Target, a bacterial sulfotransferase family protein: MPENDEFITIVSGLPRSGTSMMMQALEAGGIPILTDHIRSADVDNPRGYYEFEAVKKTKEDPSWLQQAPGKAVKMIYRLLYDLPEDRNYHVIFMDRPLEEVIASQKKMLERLGKKGGGIPDEAMIKAFEKELAAFDSWISTKKNFSVLHIEHRKMIEQPLEQCRLIADFLDGRVDPQKMAEVVDPTLHRNVKQ

Starting binder, a nanobody numbered sequentially along its chain: QVQLVESGGGLVQPGGSLRLSCAASGFTFSDSSMTWVRQAPGKGPEWIAVIYRSGKTFRTDSTKGRFTISRDNAKNTLYLQMTSLKPEDTALYYCAKSNPTYRGGGFYYRGPGTQVTVSS

Predicted structure:
Amino acid sequence: MPENDEFITIVSGLPRSGTSMMMQALEAGGIPILTDHIRSADVDNPRGYYEFEAVKKTKEDPSWLQQAPGKAVKMIYRLLYDLPEDRNYHVIFMDRPLEEVIASQKKMLERLGKKGGGIPDEAMIKAFEKELAAFDSWISTKKNFSVLHIEHRKMIEQPLEQCRLIADFLDGRVDPQKMAEVVDPTLHRNVKQ
Amino acid sequence: QVQLVESGGGLVQPGGSLRLSCAASGFTFSDSSMTWVRQAPGKGPEWIAVIYRSGKTFRTDSTKGRFTISRDNAKNTLYLQMTSLKPEDTALYYCAKSNPTYRGGGFYYRGPGTQVTVSS
């Protein structure tokens, strides 16, 4: 097992579950971010997407992991199956009601001028539920993964409390106050002095 | 099983000092971050300070630097050194440990707390 000091931070979840918001908060909290900045900010993610294309090819070429210790990277949950067992991962998994995830995905596709797959919402929800259950079962057996679940709504409504849990999970590598100020700018009141 | 037991509280005059202790067992203390929280009568819990495995700390601005968190890994013990105590510091003080494996967010293990009373 790798040493605890050399873990890789992964922000994961379904697309549109708040993973970009979490990446932005982590960056503000002081953890270095792996991103290639290919996808520009837009109305769905006004402050950027925090994507790193190399993660999509992890099964074929995991070499990007050499630079990853001590940093954070965004990976949708399906990509975590491809991660090697010789590294230690701390996964921040964003939870959001599946109905909200699907609605957010549909709005993004409409704005991009793209058609959905034509699958009823209920069938998509059932498919995601099955996939998430299989993922939860798989990851619970892996000694090199630690997982912290963060509810999207709680992160928005109680950001400082959630950011303190994240800072504990990351062994103080992020400043929870600076993270929370990204989510709720009214926490910046001390800066005006 | 995780056990946290606080001690060192009591009655103290304003301006006084106390050192709170939290004895920990049932987990690898040196691998865990540890937190102090207080709850005054009729109020919600207030986060005070955290100390990480590395020894790095964060603390609330509300105590104005009067409280210092520390740990002794050889004794599995967490401390809170409190100085210049004020009546508004009167509260039940707990130590806490998060459990990040719980789905739906983190979960704290907490001790029963130790009462600090600052009387003027």

The site spans a target helix carrying Arg164, Leu165, Ala167, Asp168 and Phe169, the following loop with Asp171 and Gly172, and a strand carrying Leu148 and His149. The binder's CDR2 meets the helix end and the acidic loop, while CDR3 reaches the helix and strand. All structures and binding effects here are computed, not measured.

## Variant 1

Q: Does S54R+R103S strengthen the binder's hold on the target?

A: No, predicted binding gets much weaker. In the baseline, binder Arg103 forms a salt bridge with target Asp136 and a hydrogen bond with His149, while binder Ser54 only grazes target Asp171. The variant has no reliable modelled placement. Serine lacks arginine's reach and charge, a plausible cost, but the new Arg54 may also contribute.

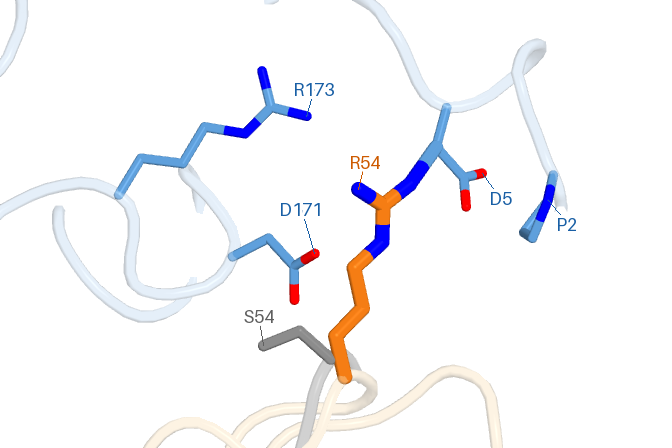
S54R is shown with the old side chain in gray, the new one in orange, and target Pro2, Asp5, Asp171 and Arg173 in blue. Only one of the repeated predictions is pictured each time, with dashes for its possible hydrogen bonds; the text counts only contacts that most of the models share.

## Variant 2

Q: Briefly, what does Y52N+S98L do to binding?

A: It is predicted to impair it severely. Binder Tyr52 lies against target Ala167, Asp168, Asp171 and Gly172, and binder Ser98 just reaches target Leu165 and Asp168. After the swaps, the binder's position is uncertain. Asparagine probably cannot cover the surface that the ring does, though its effect cannot be separated from leucine's.

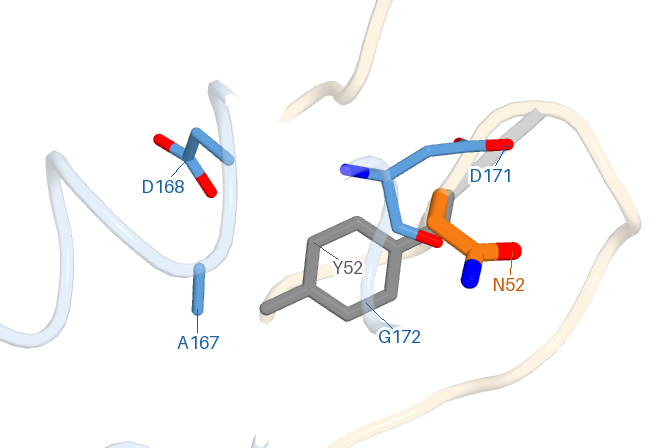
Y52N is overlaid on the baseline pose beside target Ala167, Asp168, Asp171 and Gly172.

## Variant 3

Q: What impact does V50Y+R103N have on binding strength?

A: Computed binding strength decreases sharply. Binder Val50 has only slight contact with target Asp168, whereas binder Arg103 engages target Asp136 and His149. No dependable complex emerges for the variant. Asparagine cannot keep the salt bridge, and a tyrosine at position 50 might crowd the helix.

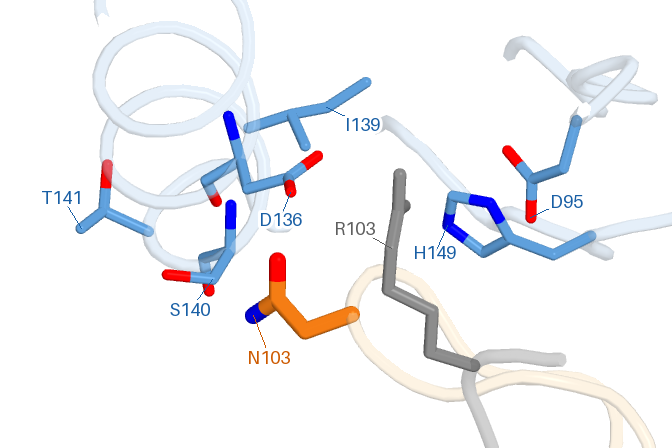
R103N is overlaid on the baseline pose near target Asp136, Ser140 and His149.

## Variant 4

Q: Assume S54M+F58Y is introduced. Is binding predicted to drop?

A: No, it is predicted to stay about level, and the swaps are not kept. Binder Tyr58 rests against target Asp175 and Pro176 just as Phe58 does, so the added hydroxyl appears to offer little. Binder Met54 gives up serine's faint contact with target Asp171 and finds no lasting partner.

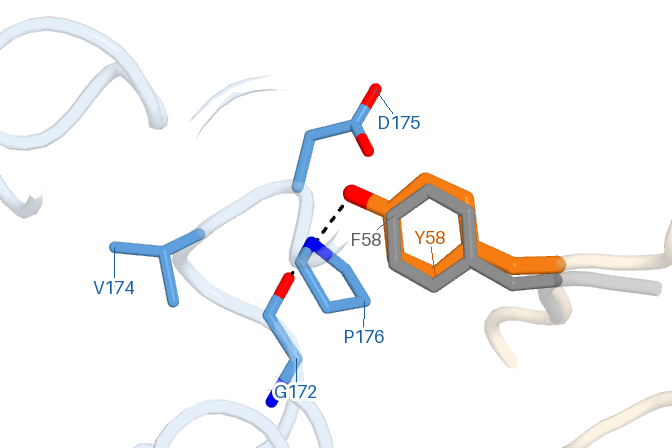
F58Y is shown with target Gly172, Val174, Asp175 and Pro176.

## Variant 5

Q: Does K56D+Y108K tighten the binder's grip?

A: No, modelled binding gets far weaker. In the baseline, binder Lys56 hydrogen-bonds to the backbone of target Gly172, and binder Tyr108 leans on target Leu165. The variant cannot be placed with confidence. Aspartate cannot donate that bond and brings negative charge toward an acidic loop, while lysine puts a charge beside a nonpolar residue. Either could hurt.

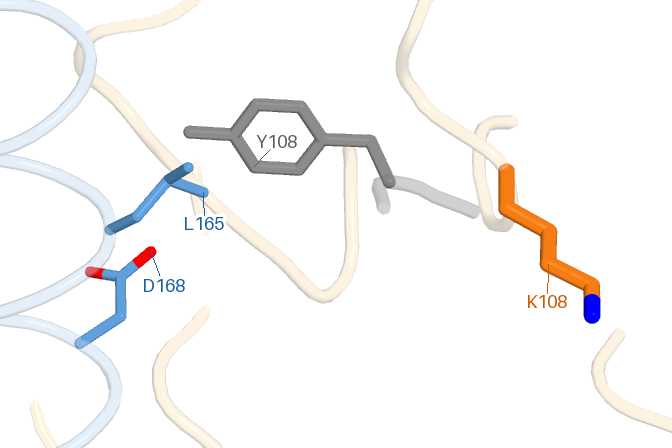
Y108K is overlaid on the baseline pose beside target Leu165 and Asp168.

## Variant 6

Q: In short, how does Y52E+R53M affect binding?

A: It greatly impairs predicted binding. Binder Tyr52 covers the end of the target helix, and binder Arg53 forms salt bridges with target Asp5 and Asp171. The new contacts are uncertain. Together the swaps remove a ring and a positive charge and add a negative charge, which probably suits this aspartate-rich surface poorly.

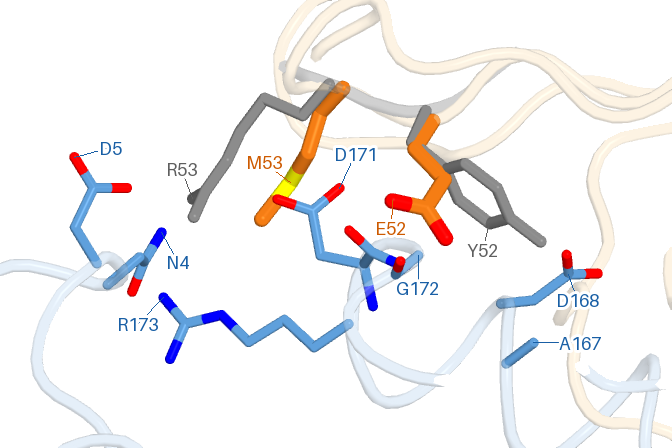
Y52E+R53M is overlaid on the baseline pose near target Asp5, Asp168, Asp171 and Gly172.

## Variant 7

Q: How does binding strength respond to V50H+G105T?

A: Predicted strength decreases steeply. Binder Gly105 makes a backbone-to-backbone hydrogen bond with target His149, and binder Val50 brushes target Asp168. The variant yields no trustworthy pose. A branched threonine might disturb the backbone pairing, or histidine might fit poorly where valine sits, but the contacts do not settle the cause.

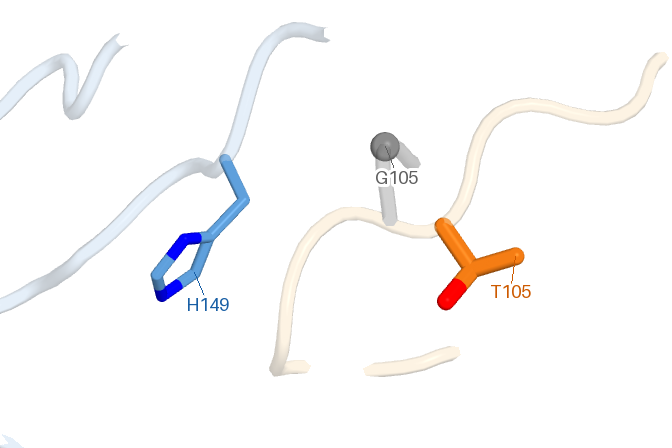
G105T is shown with target His149.

## Variant 8

Q: Suppose Y52N+S54I is made. Is binding expected to fall?

A: Yes, it is expected to fall a long way, so the starting design remains the baseline. Binder Tyr52 has broad contact with the target helix and loop, while Ser54 hardly reaches the target. Neither replacement can be located reliably. Y52N now fares badly with different partners, which suggests, without proving, that the ring matters.

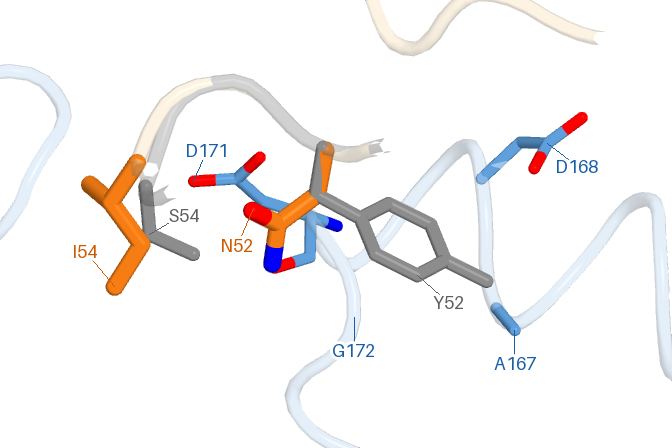
Y52N+S54I is overlaid on the baseline pose beside target Ala167, Asp168, Asp171 and Gly172.

## Variant 9

Q: Does S98I+Y102K strengthen the hold on the target?

A: Yes, it strengthens predicted binding, and both swaps enter the baseline. Where binder Ser98 only skims the helix, Ile98 settles against target Leu165, Asp168 and Phe169. Binder Lys102 lightly touches target His149, whereas Tyr102 has no stable contact.

Elsewhere, binder Ser33 gains a hydrogen bond to the backbone of target Asp168, and binder Arg103 meets target Phe93. Binder Arg53 loses its salt bridge to target Asp171, and binder Phe58 leaves target Pro176. Better nonpolar contact at position 98 is a plausible source of the gain, though neither swap is tested alone.

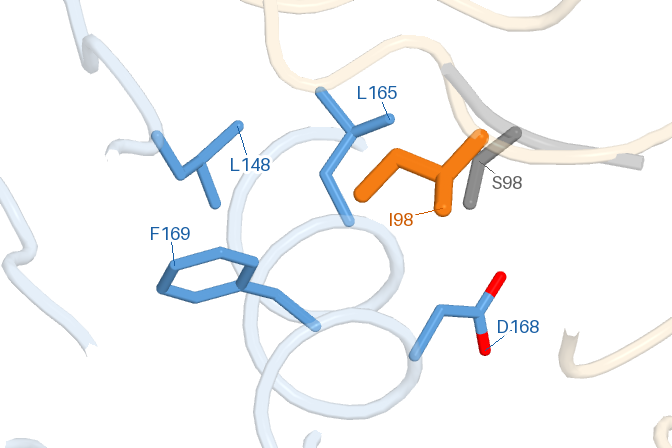
S98I is shown with target Leu148, Leu165, Asp168 and Phe169.

## Variant 10

Q: Briefly, what does F29I+F58W mean for binding?

A: It improves computed binding, and both swaps are carried forward. Binder Phe58 has no persistent contact in this baseline, but the larger Trp58 reaches target Arg164. Binder Arg53 also trades a hydrogen bond from its backbone to target Asp171 for the earlier salt bridge. An indole against arginine is often favorable and may help here. Binder position 29 makes no steady contact before or after, though it could act indirectly through CDR1.

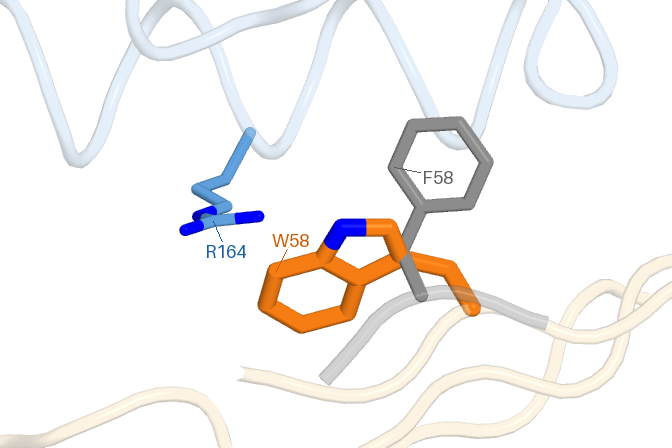
F58W is shown with target Arg164.

## Variant 11

Q: What is the impact of Y52F+P100A on binding strength?

A: Modelled strength decreases greatly. Binder Phe52 keeps tyrosine's contacts with target Asp171 and Gly172 and adds Ala167 and Asp168. Binder Pro100 sits against target Leu148, but Ala100 only grazes that residue and the helix.

The binder shifts. Its Ser33 and Arg53 form new polar contacts with target Asp168, but its Thr35 loses a hydrogen bond there and its Trp58 leaves target Arg164. The missing hydroxyl, the smaller residue at position 100, or both could be responsible.

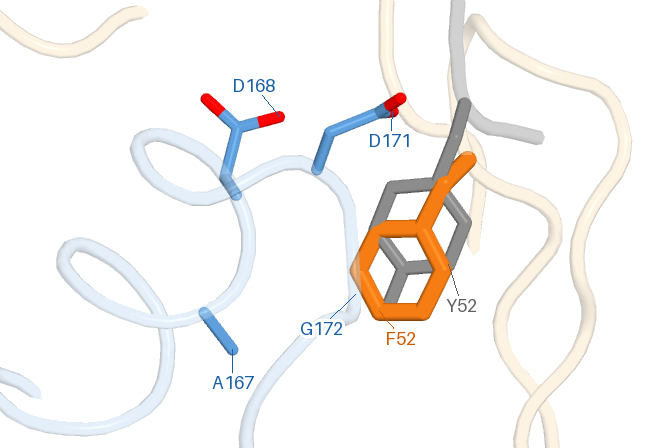
Y52F is shown with target Ala167, Asp168, Asp171 and Gly172.

## Variant 12

Q: Assume P100F is introduced. Is binding predicted to drop?

A: No, it is predicted to rise, and this variant becomes the baseline. Binder Phe100 keeps proline's contact with target Leu148 and extends to Leu165, Asp168 and Phe169. This lone swap earns the credit, probably because the ring spans the nonpolar surface between strand and helix.

The pose also adjusts. Binder Gly104 pairs backbones with target His149, and binder Trp58 moves from target Arg164 to Pro176. Binder Ser33 and Thr35 lose hydrogen bonds to target Asp168, a cost the gains apparently outweigh.

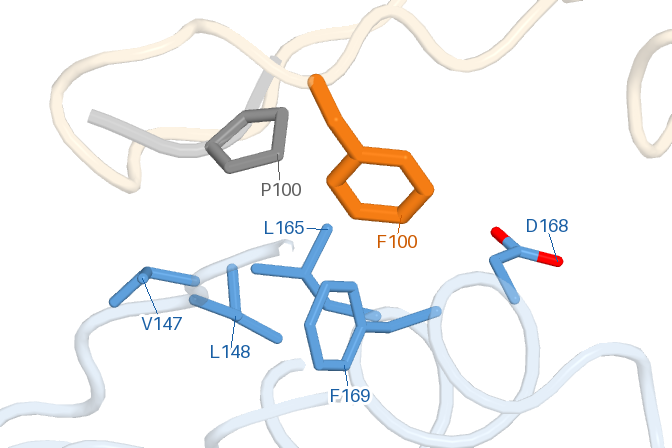
P100F is shown with target Val147, Leu148, Leu165, Asp168 and Phe169.

## Variant 13

Q: Does I98A+G105D make the binder hold more firmly?

A: Yes, it strengthens predicted binding, and both swaps are kept. Binder Ala98 retains isoleucine's contact with target Asp168 but loses Leu165. Binder position 105 only brushes target Leu148, whether as glycine or aspartate. These contacts do not explain the gain. One possibility is that Phe100 makes bulk at position 98 unnecessary.

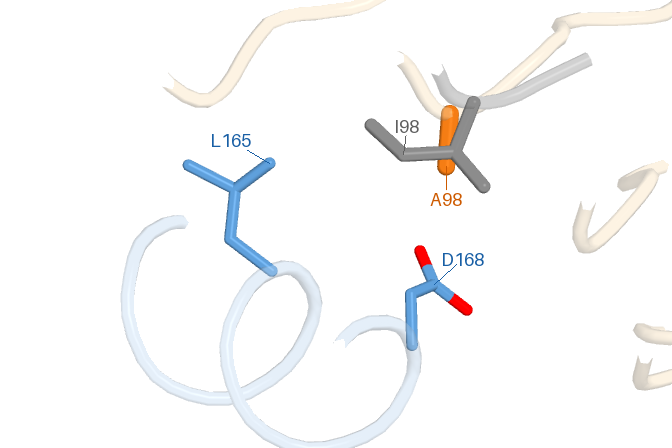
I98A is shown with target Leu165 and Asp168.

## Variant 14

Q: In brief, what does F100L+Y108R do to binding?

A: It is predicted to impair it heavily. In a shifted pose, binder Leu100 touches target Leu165, Asp168 and Phe169 but lacks phenylalanine's contact with Leu148. Binder Tyr108 rests on target Leu165 and hydrogen-bonds to its backbone and to Asp168, whereas Arg108 offers only a salt bridge to Asp168. Binder Arg103 also gains a salt bridge to target Asp136, so added charge pairs seem unable to replace the fit of the rings.

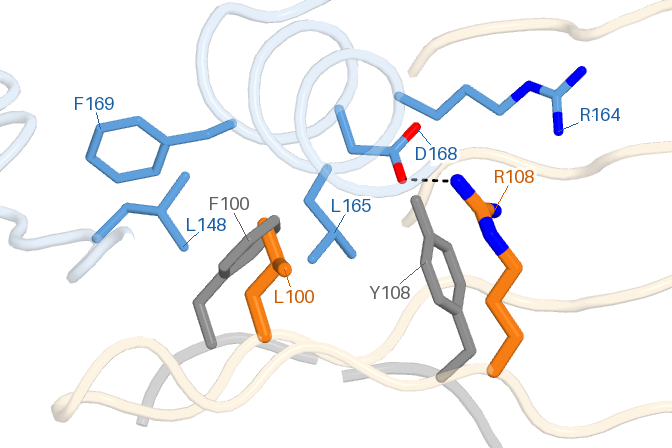
F100L+Y108R is shown with target Leu148, Arg164, Leu165, Asp168 and Phe169.

## Variant 15

Q: How does A98S+F100P affect binding strength?

A: Computed strength decreases sharply. With these starting residues restored, binder Ser98 has a fainter contact with target Asp168 than alanine does, and binder Pro100 loses the ring's hold on target Leu148, Asp168 and Phe169. The binder moves, and its Arg53 loses the salt bridge to target Asp171, which now hydrogen-bonds to the CDR2 backbone. Given the result for P100F alone, losing the ring is probably a major cause.

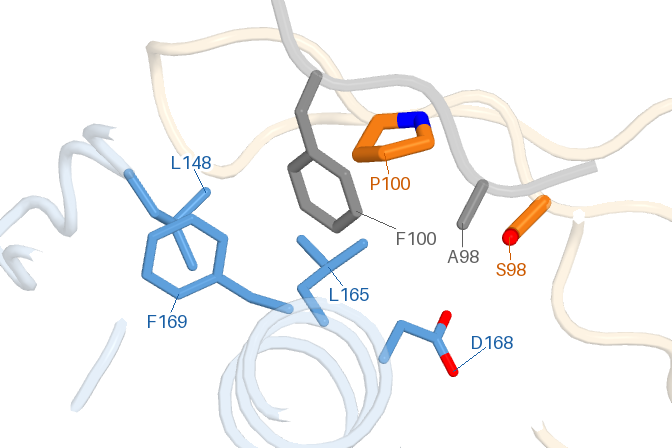
A98S+F100P is shown with target Leu148, Leu165, Asp168 and Phe169.

## The resulting design

The best design is variant 13, which carries F29I+F58W+S98A+P100F+Y102K+G105D and is predicted to bind far better than the start.

Its sequence: QVQLVESGGGLVQPGGSLRLSCAASGFTISDSSMTWVRQAPGKGPEWIAVIYRSGKTWRTDSTKGRFTISRDNAKNTLYLQMTSLKPEDTALYYCAKANFTKRGDGFYYRGPGTQVTVSS

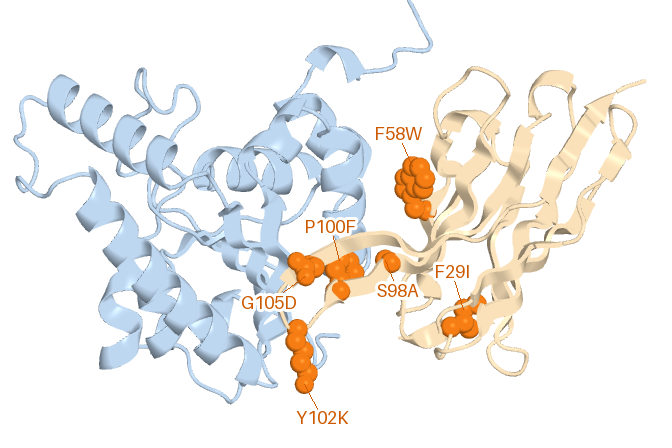
The whole final complex is shown with the target in pale blue, the binder in pale orange, and side chains that differ from the start as orange spheres.

## What this target wants

The predictions favor aromatic side chains in CDR3. The clearest case is binder Phe100, which spans target Leu148, Asp168 and Phe169 in the confidently modelled final interface. Binder Tyr108 adds ring contact and hydrogen bonding along the helix, and binder Gly104 pairs with the backbone of target His149. With Phe100 present, a small alanine suffices at position 98.

In CDR2, they favor Tyr52 over the helix end, with positively charged Arg53 and Lys56 facing target Asp171 and Gly172. Binder Ser33 and Trp47 add contacts with target Asp168 and Arg164, respectively. The swaps at binder positions 29, 58, 102 and 105 have no firm final contacts, and their individual value is unresolved.

The predictions argue against shrinking residue 100, replacing Tyr52, putting a positive charge at 108, or making CDR2 more acidic. Variants that replace Arg103 in the starting design also fare poorly. These warnings rest on paired swaps, so each is less certain than the preference for Phe100.